# An antibody Fv against Dechloromonas bacteriohemerythrin

The binder covered a mostly helical surface of bacteriohemerythrin from Dechloromonas, where aromatic side chains lay among charged and polar ones. All structures and binding outcomes described here were computed, not measured.

Target sequence: MTEQVVVPLTGIEEIDQQHTQLVKCLDDLQDYIGSSYGFAAGFTALNTLMDYTRFHFAFEEQLLGQWNYPHLDNHIAEHKAIADDVAALWDGIEAGQEIDEKMVQTIRGWILDHIKAEDLQYANFLADSALP

Starting Fv: VH: DVQLQESGPSLVKPSQTLSLTCSVTGDSIDDKFWSWIRKFPGNRLEYMGYVFNARYAYYNPSLKSRISITRDTSKNQYYLDLNSVTTEDTATYYCANFNFDYWGQGTLVTVSA VL: DIVLTQSPATLSVTPGNSVSLSCRASQSVRIHLHWYQQKSHESPRLLIKAASTRLSGIPSRFSGSGSGTDFTLSINSVETEDFGMYFCQQVVSTPYTFGGGTKLEIK

Predicted structure:
């Protein structure tokens, strides 16, 4: 069992499982970058990460709507900002930029910072037993 | 406004595959989650699963080896396939969105020899 | 799987009176519980999401309360159109399980 990167738990089981899978996708991408085997595997790992991120963001947005989260619009805006930033990096890759460790750490930072700041915000709000 | 409509056979023989279609109008199915639910005789409801895209779907473990949920965005439809049916699969089948605020009218499927 | 137990199984009421329907979860679902009405030959209709949030177009005589494991759907001054089945559903963890239902019928 790989020792897990510290990602704050929301206490929402499916979200926590998806966050774990996101970190695994990021770890897989990092493992393939810079290796002599890595070019096609690196592209596959990045595509897997991007597709999983799109799935995860859509899942969160619909779940928070189902739960009537009052700050949903702000949360969607943060997801869009990350998606736009990733799209800009992907455009650079299509223009010939390599997928390197700096790029992976940038993407990792965006996703982990989002989890720490915004995803915990909704989890803490929904955990309040004073809510009706 | 969003509308969902189930279609498919009303009678299926044991051991065959039950195949249903949900047609969605008023919204695109792309980048959203879409569910199947069934209601057995006796008013027991069962959540069967959802589809997001070709890569990501959820299937209730009680059905995992028999169920597949897929989609076709060009037709704005999603599908249920339930393999190896028995008479215990007789139920009314519903499609619904992930938030459960839109449901199809339901289609009764009877599994009988 | 999270088990939802609804009680009573059948509730007979004279129109104009008020009723409460119970849903109890086998483990905490926090506030992530929905209530549905299903009339004969119709699909389920979502009444209340997230324990207490009434959907647009649902009459104000319907209200939901509770958190954790114990939830209540209240119908103040029941009308003849309210008779039918009522279901709860947890939406915290897949599979998103349903309760066994309460039948609301005319006394």
């Amino acid at each position: 069992m790989t020792e897990q990167v510290v990602v704050p738990l929301t206490g929402i089981e499916e979200i926590d499982q998806q966050h774990t899978q996101l970190v695994k996708c990021l770890d897989d991408l990092q493992d393939y970058i810079g290796s002599s085997y890595g070019f096609a595997a690196g592209f596959t790992a990045l595509n897997t990460l991007m597709d999983y991120t799109r799935f995860h963001f859509a899942f969160e947005e619909q779940l928070l709507g189902q739960w009537n989260y009052p700050h949903l619009d702000n949360h969607i805006a943060e997801h869009k900002a990350i998606a736009d930033d990733v799209a800009a990096l992907w455009d650079g890759i299509e223009a010939g930029q390599e997928i390197d460790e700096k790029m992976v750490q940038t993407i990792r930072g965006w996703i982990l910072d989002h989890i720490k700041a915004e995803d915990l915000q909704y989890a803490n709000f929904l955990a309040d037993s004073a809510l009706p | 406004d969003v509308q969902l409509q189930e279609s498919g056979p009303s009678l299926v023989k044991p051991s065959q595959t039950l195949s249903l279609t949900c047609s969605v109008t008023g919204d695109s199915i792309d980048d959203k989650f879409w569910s199947w639910i069934r209601k057995f005789p006796g008013n027991r409801l069962e959540y069967m699963g959802y589809v997001f895209n070709a890569r990501y779907a959820y299937y209730n473990p009680s059905l995992k080896s028999r169920i597949s949920i897929t989609r076709d965005t060009s037709k704005n439809q999603y599908y249920l396939d339930l393999n190896s049916v028995t008479t215990e699969d007789t139920a009314t089948y519903y499609c619904a969105n992930f938030n459960f605020d839109y449901w199809g009218q339901g289609t009764l499927v009877t599994v009988s020899a | 799987d999270i088990v939802l137990t609804q009680s009573p199984a059948t509730l007979s009421v004279t129109p104009g009176n008020s009723v409460s329907l119970s849903c109890r979860a086998s483990q905490s679902v926090r506030i992530h519980l929905h209530w549905y009405q299903q009339k004969s030959h119709e699909s389920p209709r979502l009444l209340i999401k997230a324990a207490s949030t009434r959907l647009s177009g649902i009459p104000s005589r319907f209200s939901g309360s509770g958190s954790g494991t114990d939830f209540t759907l209240s119908i103040n001054s029941v009308e003849t159109e309210d008779f039918g089945m009522y279901f709860c559903q947890q939406v915290v963890s897949t599979p998103y399980t349903f309760g066994g239902g309460t039948k609301l019928e005319i006394k």

Residues are numbered sequentially along each chain, not by an antibody convention. In the starting model, the heavy chain lay along the target helix from D51 to Q66, while the light chain met target E14, G65 and W67. Each variant was built on, and compared with, the best design so far, called the baseline.

## The acidic sites at target D51 and E14

For the heavy-chain Y56L variant, predicted binding strength shrank sharply. In CDR-H2, the tyrosine had rested against target D51, Y52 and F55, whereas with leucine the complex could not be modelled reliably. A purely aliphatic side chain may suit this partly charged site poorly. The baseline was unchanged.

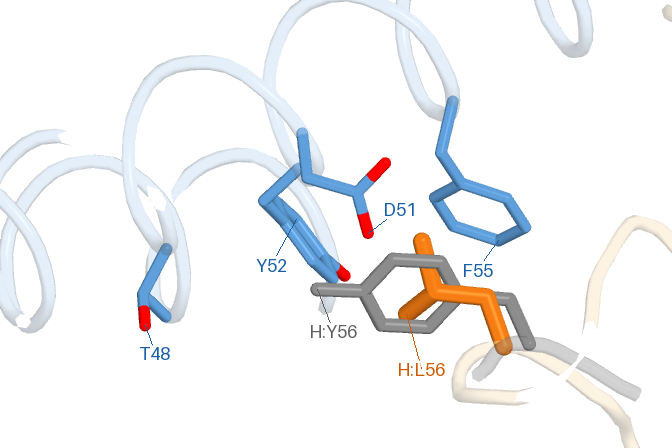
Heavy-chain Y56L beside target T48, D51, Y52 and F55, with the old side chain gray, the new one orange and target residues blue. Here and below, any dashes link polar atoms that lie close in one sampled model; the discussion ignores those that don't recur across predictions.

The light-chain T94K variant was predicted to bind on a par with the baseline and was not kept. In CDR-L3, threonine's hydrogen bond to target E14 gave way to a salt bridge from lysine, while light-chain Y96 lost its own hydrogen bond to E14. The gain and the losses may have cancelled.

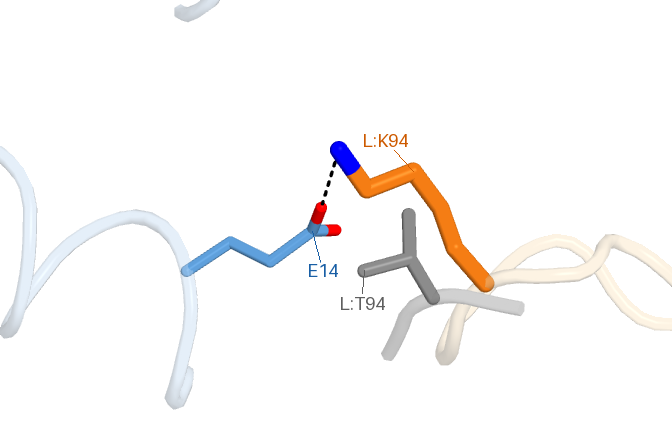
Light-chain T94K beside target E14.

All told, the heavy-chain N53Y variant bound far more weakly in the prediction and was discarded. This CDR-H2 asparagine had only grazed target D51, yet tyrosine left no dependable binding arrangement. The ring may have been too bulky, although no contacts were available to confirm this.

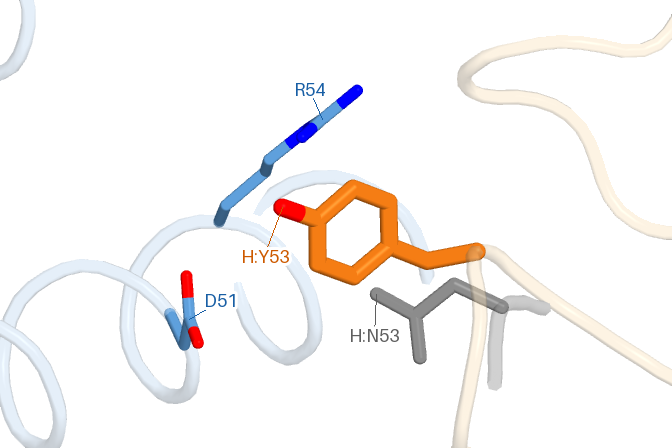
Heavy-chain N53Y near target D51 and R54.

Heavy-chain Y56N/light-chain V29K probably left the Fv binding more tightly, and this variant became the baseline. Heavy-chain N56 kept contact with target F55 and formed a hydrogen bond to D51, which leucine's side chain could not have offered. Light-chain position 29, in CDR-L1, had no consistent target contact before or after.

Elsewhere, heavy-chain F33 reached target Q62, light-chain R30 reached target L126, and light-chain H34 hydrogen-bonded to target Q66. Heavy-chain N99 lost its packing against target Q66, and light-chain H32 and Y96 lost hydrogen bonds to target W67 and E14, respectively. Neither change was tested alone, so the gain could not be assigned to either.

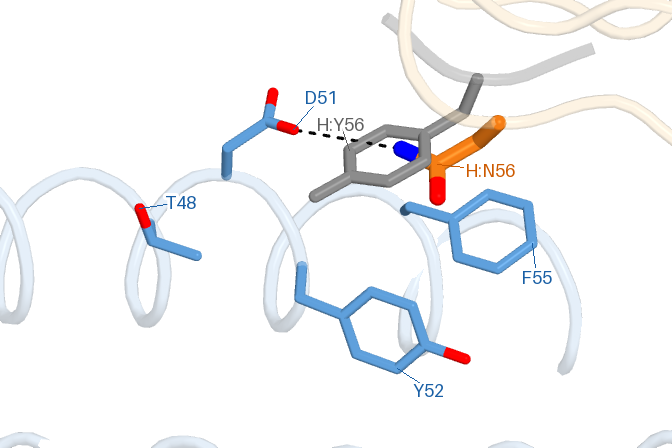
Heavy-chain Y56N beside target T48, D51, Y52 and F55.

For the light-chain T94Y variant, computed binding strength persisted, and the baseline stood. Tyrosine traded the hydrogen bond to target E14 for packing against E14 and F59. A hydrogen bond to target Q66 also shifted from light-chain H34 to Y96. Threonine, lysine and tyrosine thus seemed comparably suited to this position.

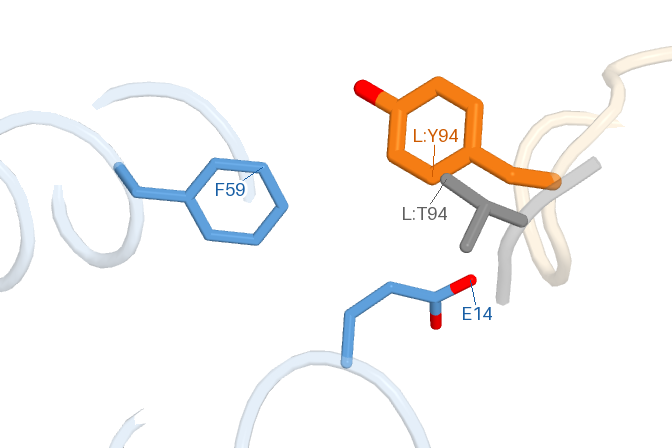
Light-chain T94Y beside target E14 and F59.

## The aromatic patches at target W67 and F59

Predicted binding of the light-chain H32R variant matched that of the baseline, so histidine stayed. In CDR-L1, arginine preserved the contacts with target W67 and L126 and extended to F125, while light-chain V92 also met W67. The broader contact brought no evident advantage.

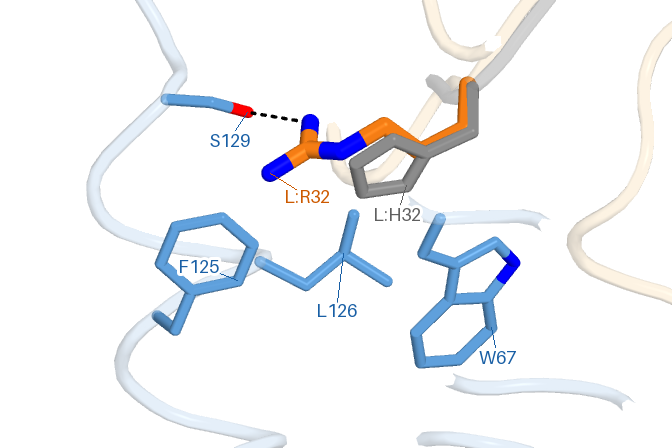
Light-chain H32R near target W67, F125, L126 and S129.

Overall, the heavy-chain Y50P variant was expected to bind more weakly and was dropped. The CDR-H2 tyrosine had covered target F59 and hydrogen-bonded to E14, but proline made no lasting contact. Heavy-chain N53 and N56 also lost their hydrogen bonds to target D51, and N56 left F55.

Heavy-chain R55 newly met target Y52 and F55, and heavy-chain F33 gained a backbone hydrogen bond to target Q62, but these apparently did not compensate. Proline may have distorted the loop as well as removing the ring.

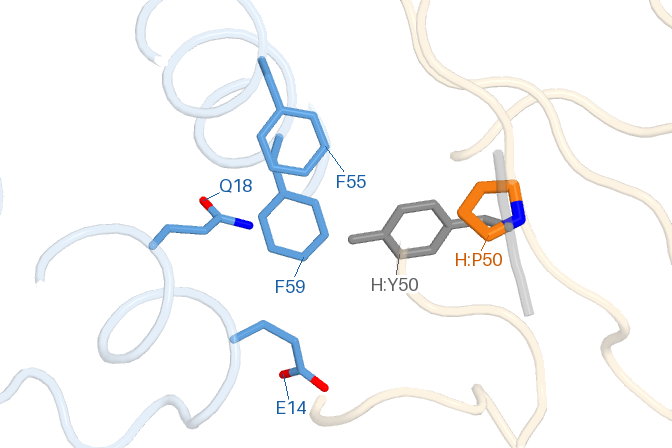
Heavy-chain Y50P near target E14, Q18, F55 and F59.

Light-chain H32P probably tightened binding and was carried into the baseline. Proline lay against target W67 and L126 just as histidine had, so the contacts did not explain the gain. A nonpolar side chain may suit these hydrophobic neighbours better than histidine or arginine.

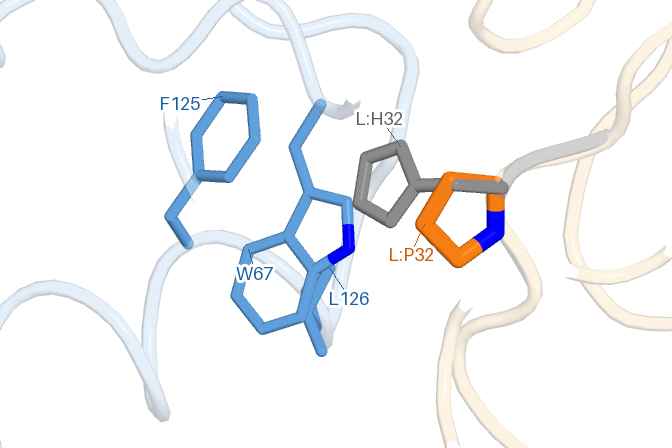
Light-chain H32P beside target W67, F125 and L126.

## The glutamines Q62 and Q66 and neighbouring target W67

For the heavy-chain N99A variant, predicted binding held steady, and asparagine was retained. This CDR-H3 residue had only brushed target Q62 and Q66, and alanine still brushed Q66. The amide seemed to contribute little in this baseline.

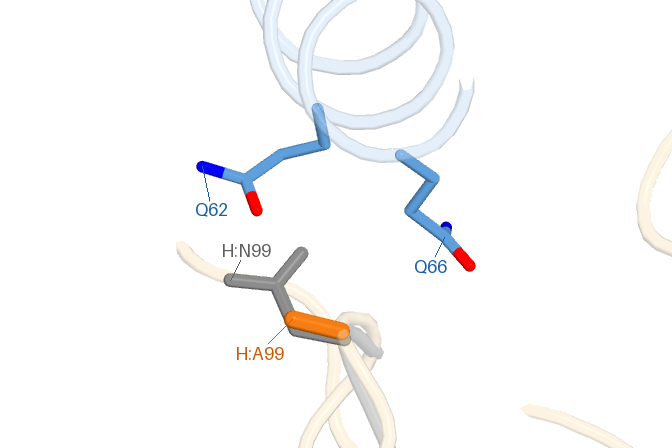
Heavy-chain N99A near target Q62 and Q66.

The light-chain P32I variant was computed to bind about as well as the baseline, which kept its proline. Isoleucine made the same contacts with target W67 and L126. Its equal performance suggested that nonpolar character mattered more here than proline's backbone rigidity.

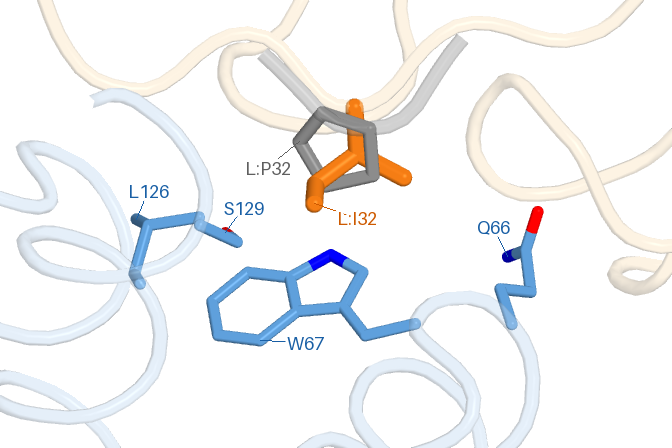
Light-chain P32I near target Q66, W67, L126 and S129.

## The helix face around target A58 and the rim at L126

All told, the heavy-chain F52L variant bound more weakly in the model and was set aside. Phenylalanine in CDR-H2 had spanned target F55 and A58, whereas leucine reached only F55. The salt bridge from heavy-chain D31 to target R54 disappeared, as did the hydrogen bond from heavy-chain N53 to target D51. The broad ring may have helped seat these polar pairs.

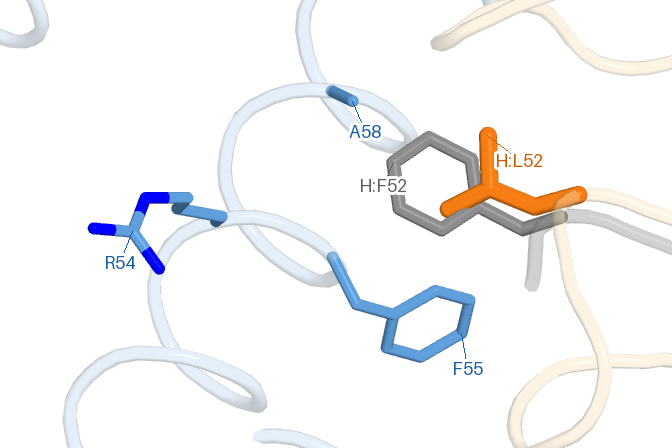
Heavy-chain F52L beside target R54, F55 and A58.

Light-chain R30P probably left binding about as tight as before and was not adopted. In CDR-L1, arginine had leaned on target L126, while proline touched A127 and A130 instead. One peripheral contact appeared to serve as well as another.

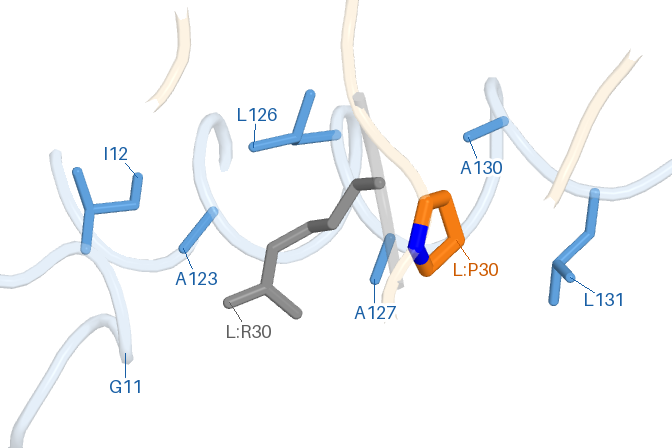
Light-chain R30P near target G11, I12, A123, L126, A127, A130 and L131.

For the heavy-chain F33Y variant, predicted binding strength fell, and the baseline remained. In CDR-H1, tyrosine kept phenylalanine's packing against target F55, A58, F59 and Q62. It added a hydrogen bond to the backbone of F55 and another from its own backbone to Q62, but heavy-chain N53 lost its bond to target D51. The hydroxyl may have crowded a closely packed site, outweighing the new bonds.

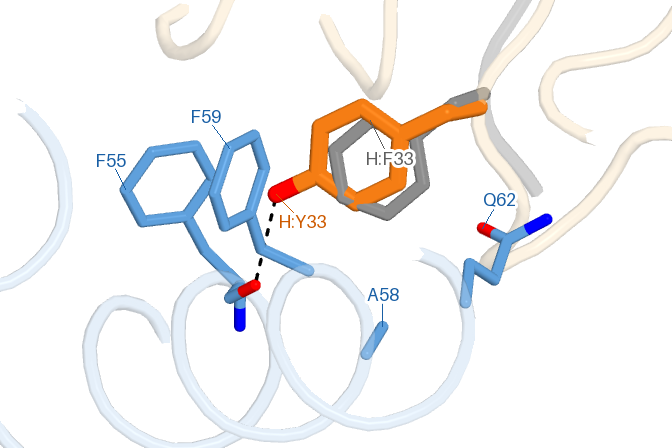
Heavy-chain F33Y beside target F55, A58, F59 and Q62.

The heavy-chain F33L variant was predicted to bind more strongly than the baseline and replaced it. Leucine gave up target F55, kept A58, F59 and Q62, and formed a backbone hydrogen bond to Q62. Heavy-chain Y50, F52 and F98 gained packing against target F55, R54 and L63, respectively, while light-chain A50 lost contact with target N68. The smaller side chain may have let the surrounding rings settle closer, consistent with the cost of enlarging it to tyrosine.

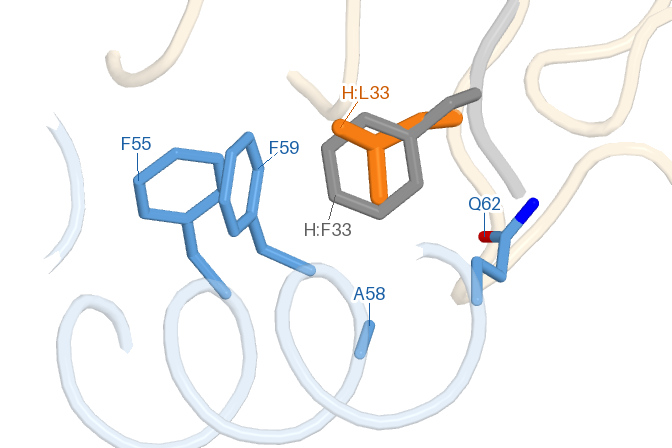
Heavy-chain F33L beside target F55, A58, F59 and Q62.

## The complete interface

The best design carried heavy-chain F33L/Y56N and light-chain V29K/H32P. It was predicted to bind far more strongly than the starting Fv, with a confidently modelled interface.

Final Fv: VH: DVQLQESGPSLVKPSQTLSLTCSVTGDSIDDKLWSWIRKFPGNRLEYMGYVFNARNAYYNPSLKSRISITRDTSKNQYYLDLNSVTTEDTATYYCANFNFDYWGQGTLVTVSA VL: DIVLTQSPATLSVTPGNSVSLSCRASQSKRIPLHWYQQKSHESPRLLIKAASTRLSGIPSRFSGSGSGTDFTLSINSVETEDFGMYFCQQVVSTPYTFGGGTKLEIK

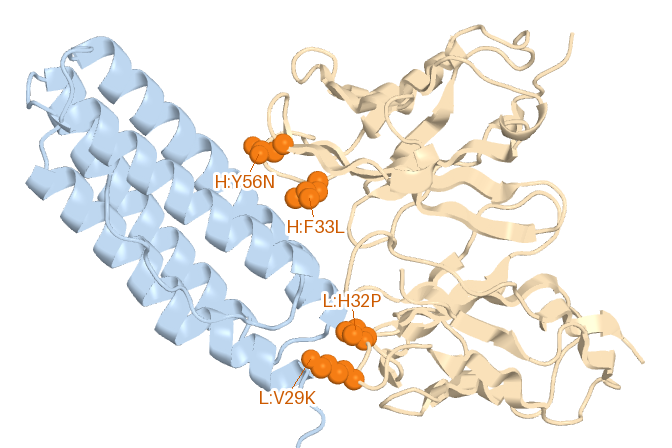
The final complex, with the target pale blue, the binder pale orange and side chains that differ from the start shown as orange spheres.

## What the predictions favor on this surface

The predictions favored close hydrophobic packing over target F55, A58 and F59, with aromatic rings at heavy-chain 50 and 52 and a smaller leucine at heavy-chain 33. Heavy-chain F98, never varied, extended this patch to target L63.

At target D51, the favored design offered compact hydrogen-bonding side chains, heavy-chain N53 and N56, although N56 was tested only alongside light-chain V29K. Loss of the N53 bond recurred in several variants with weaker predicted binding. Against target W67 and L126, the models preferred a nonpolar residue at light-chain 32, either proline or isoleucine. Light-chain 30 and 94 and heavy-chain 99 tolerated the changes tried.

The predictions argued against tyrosine at heavy-chain 33 or 53, proline at heavy-chain 50, and leucine at heavy-chain 52 or 56. An added salt bridge or hydrogen bond did not by itself ensure tighter predicted binding, and was best judged together with the contacts lost around it.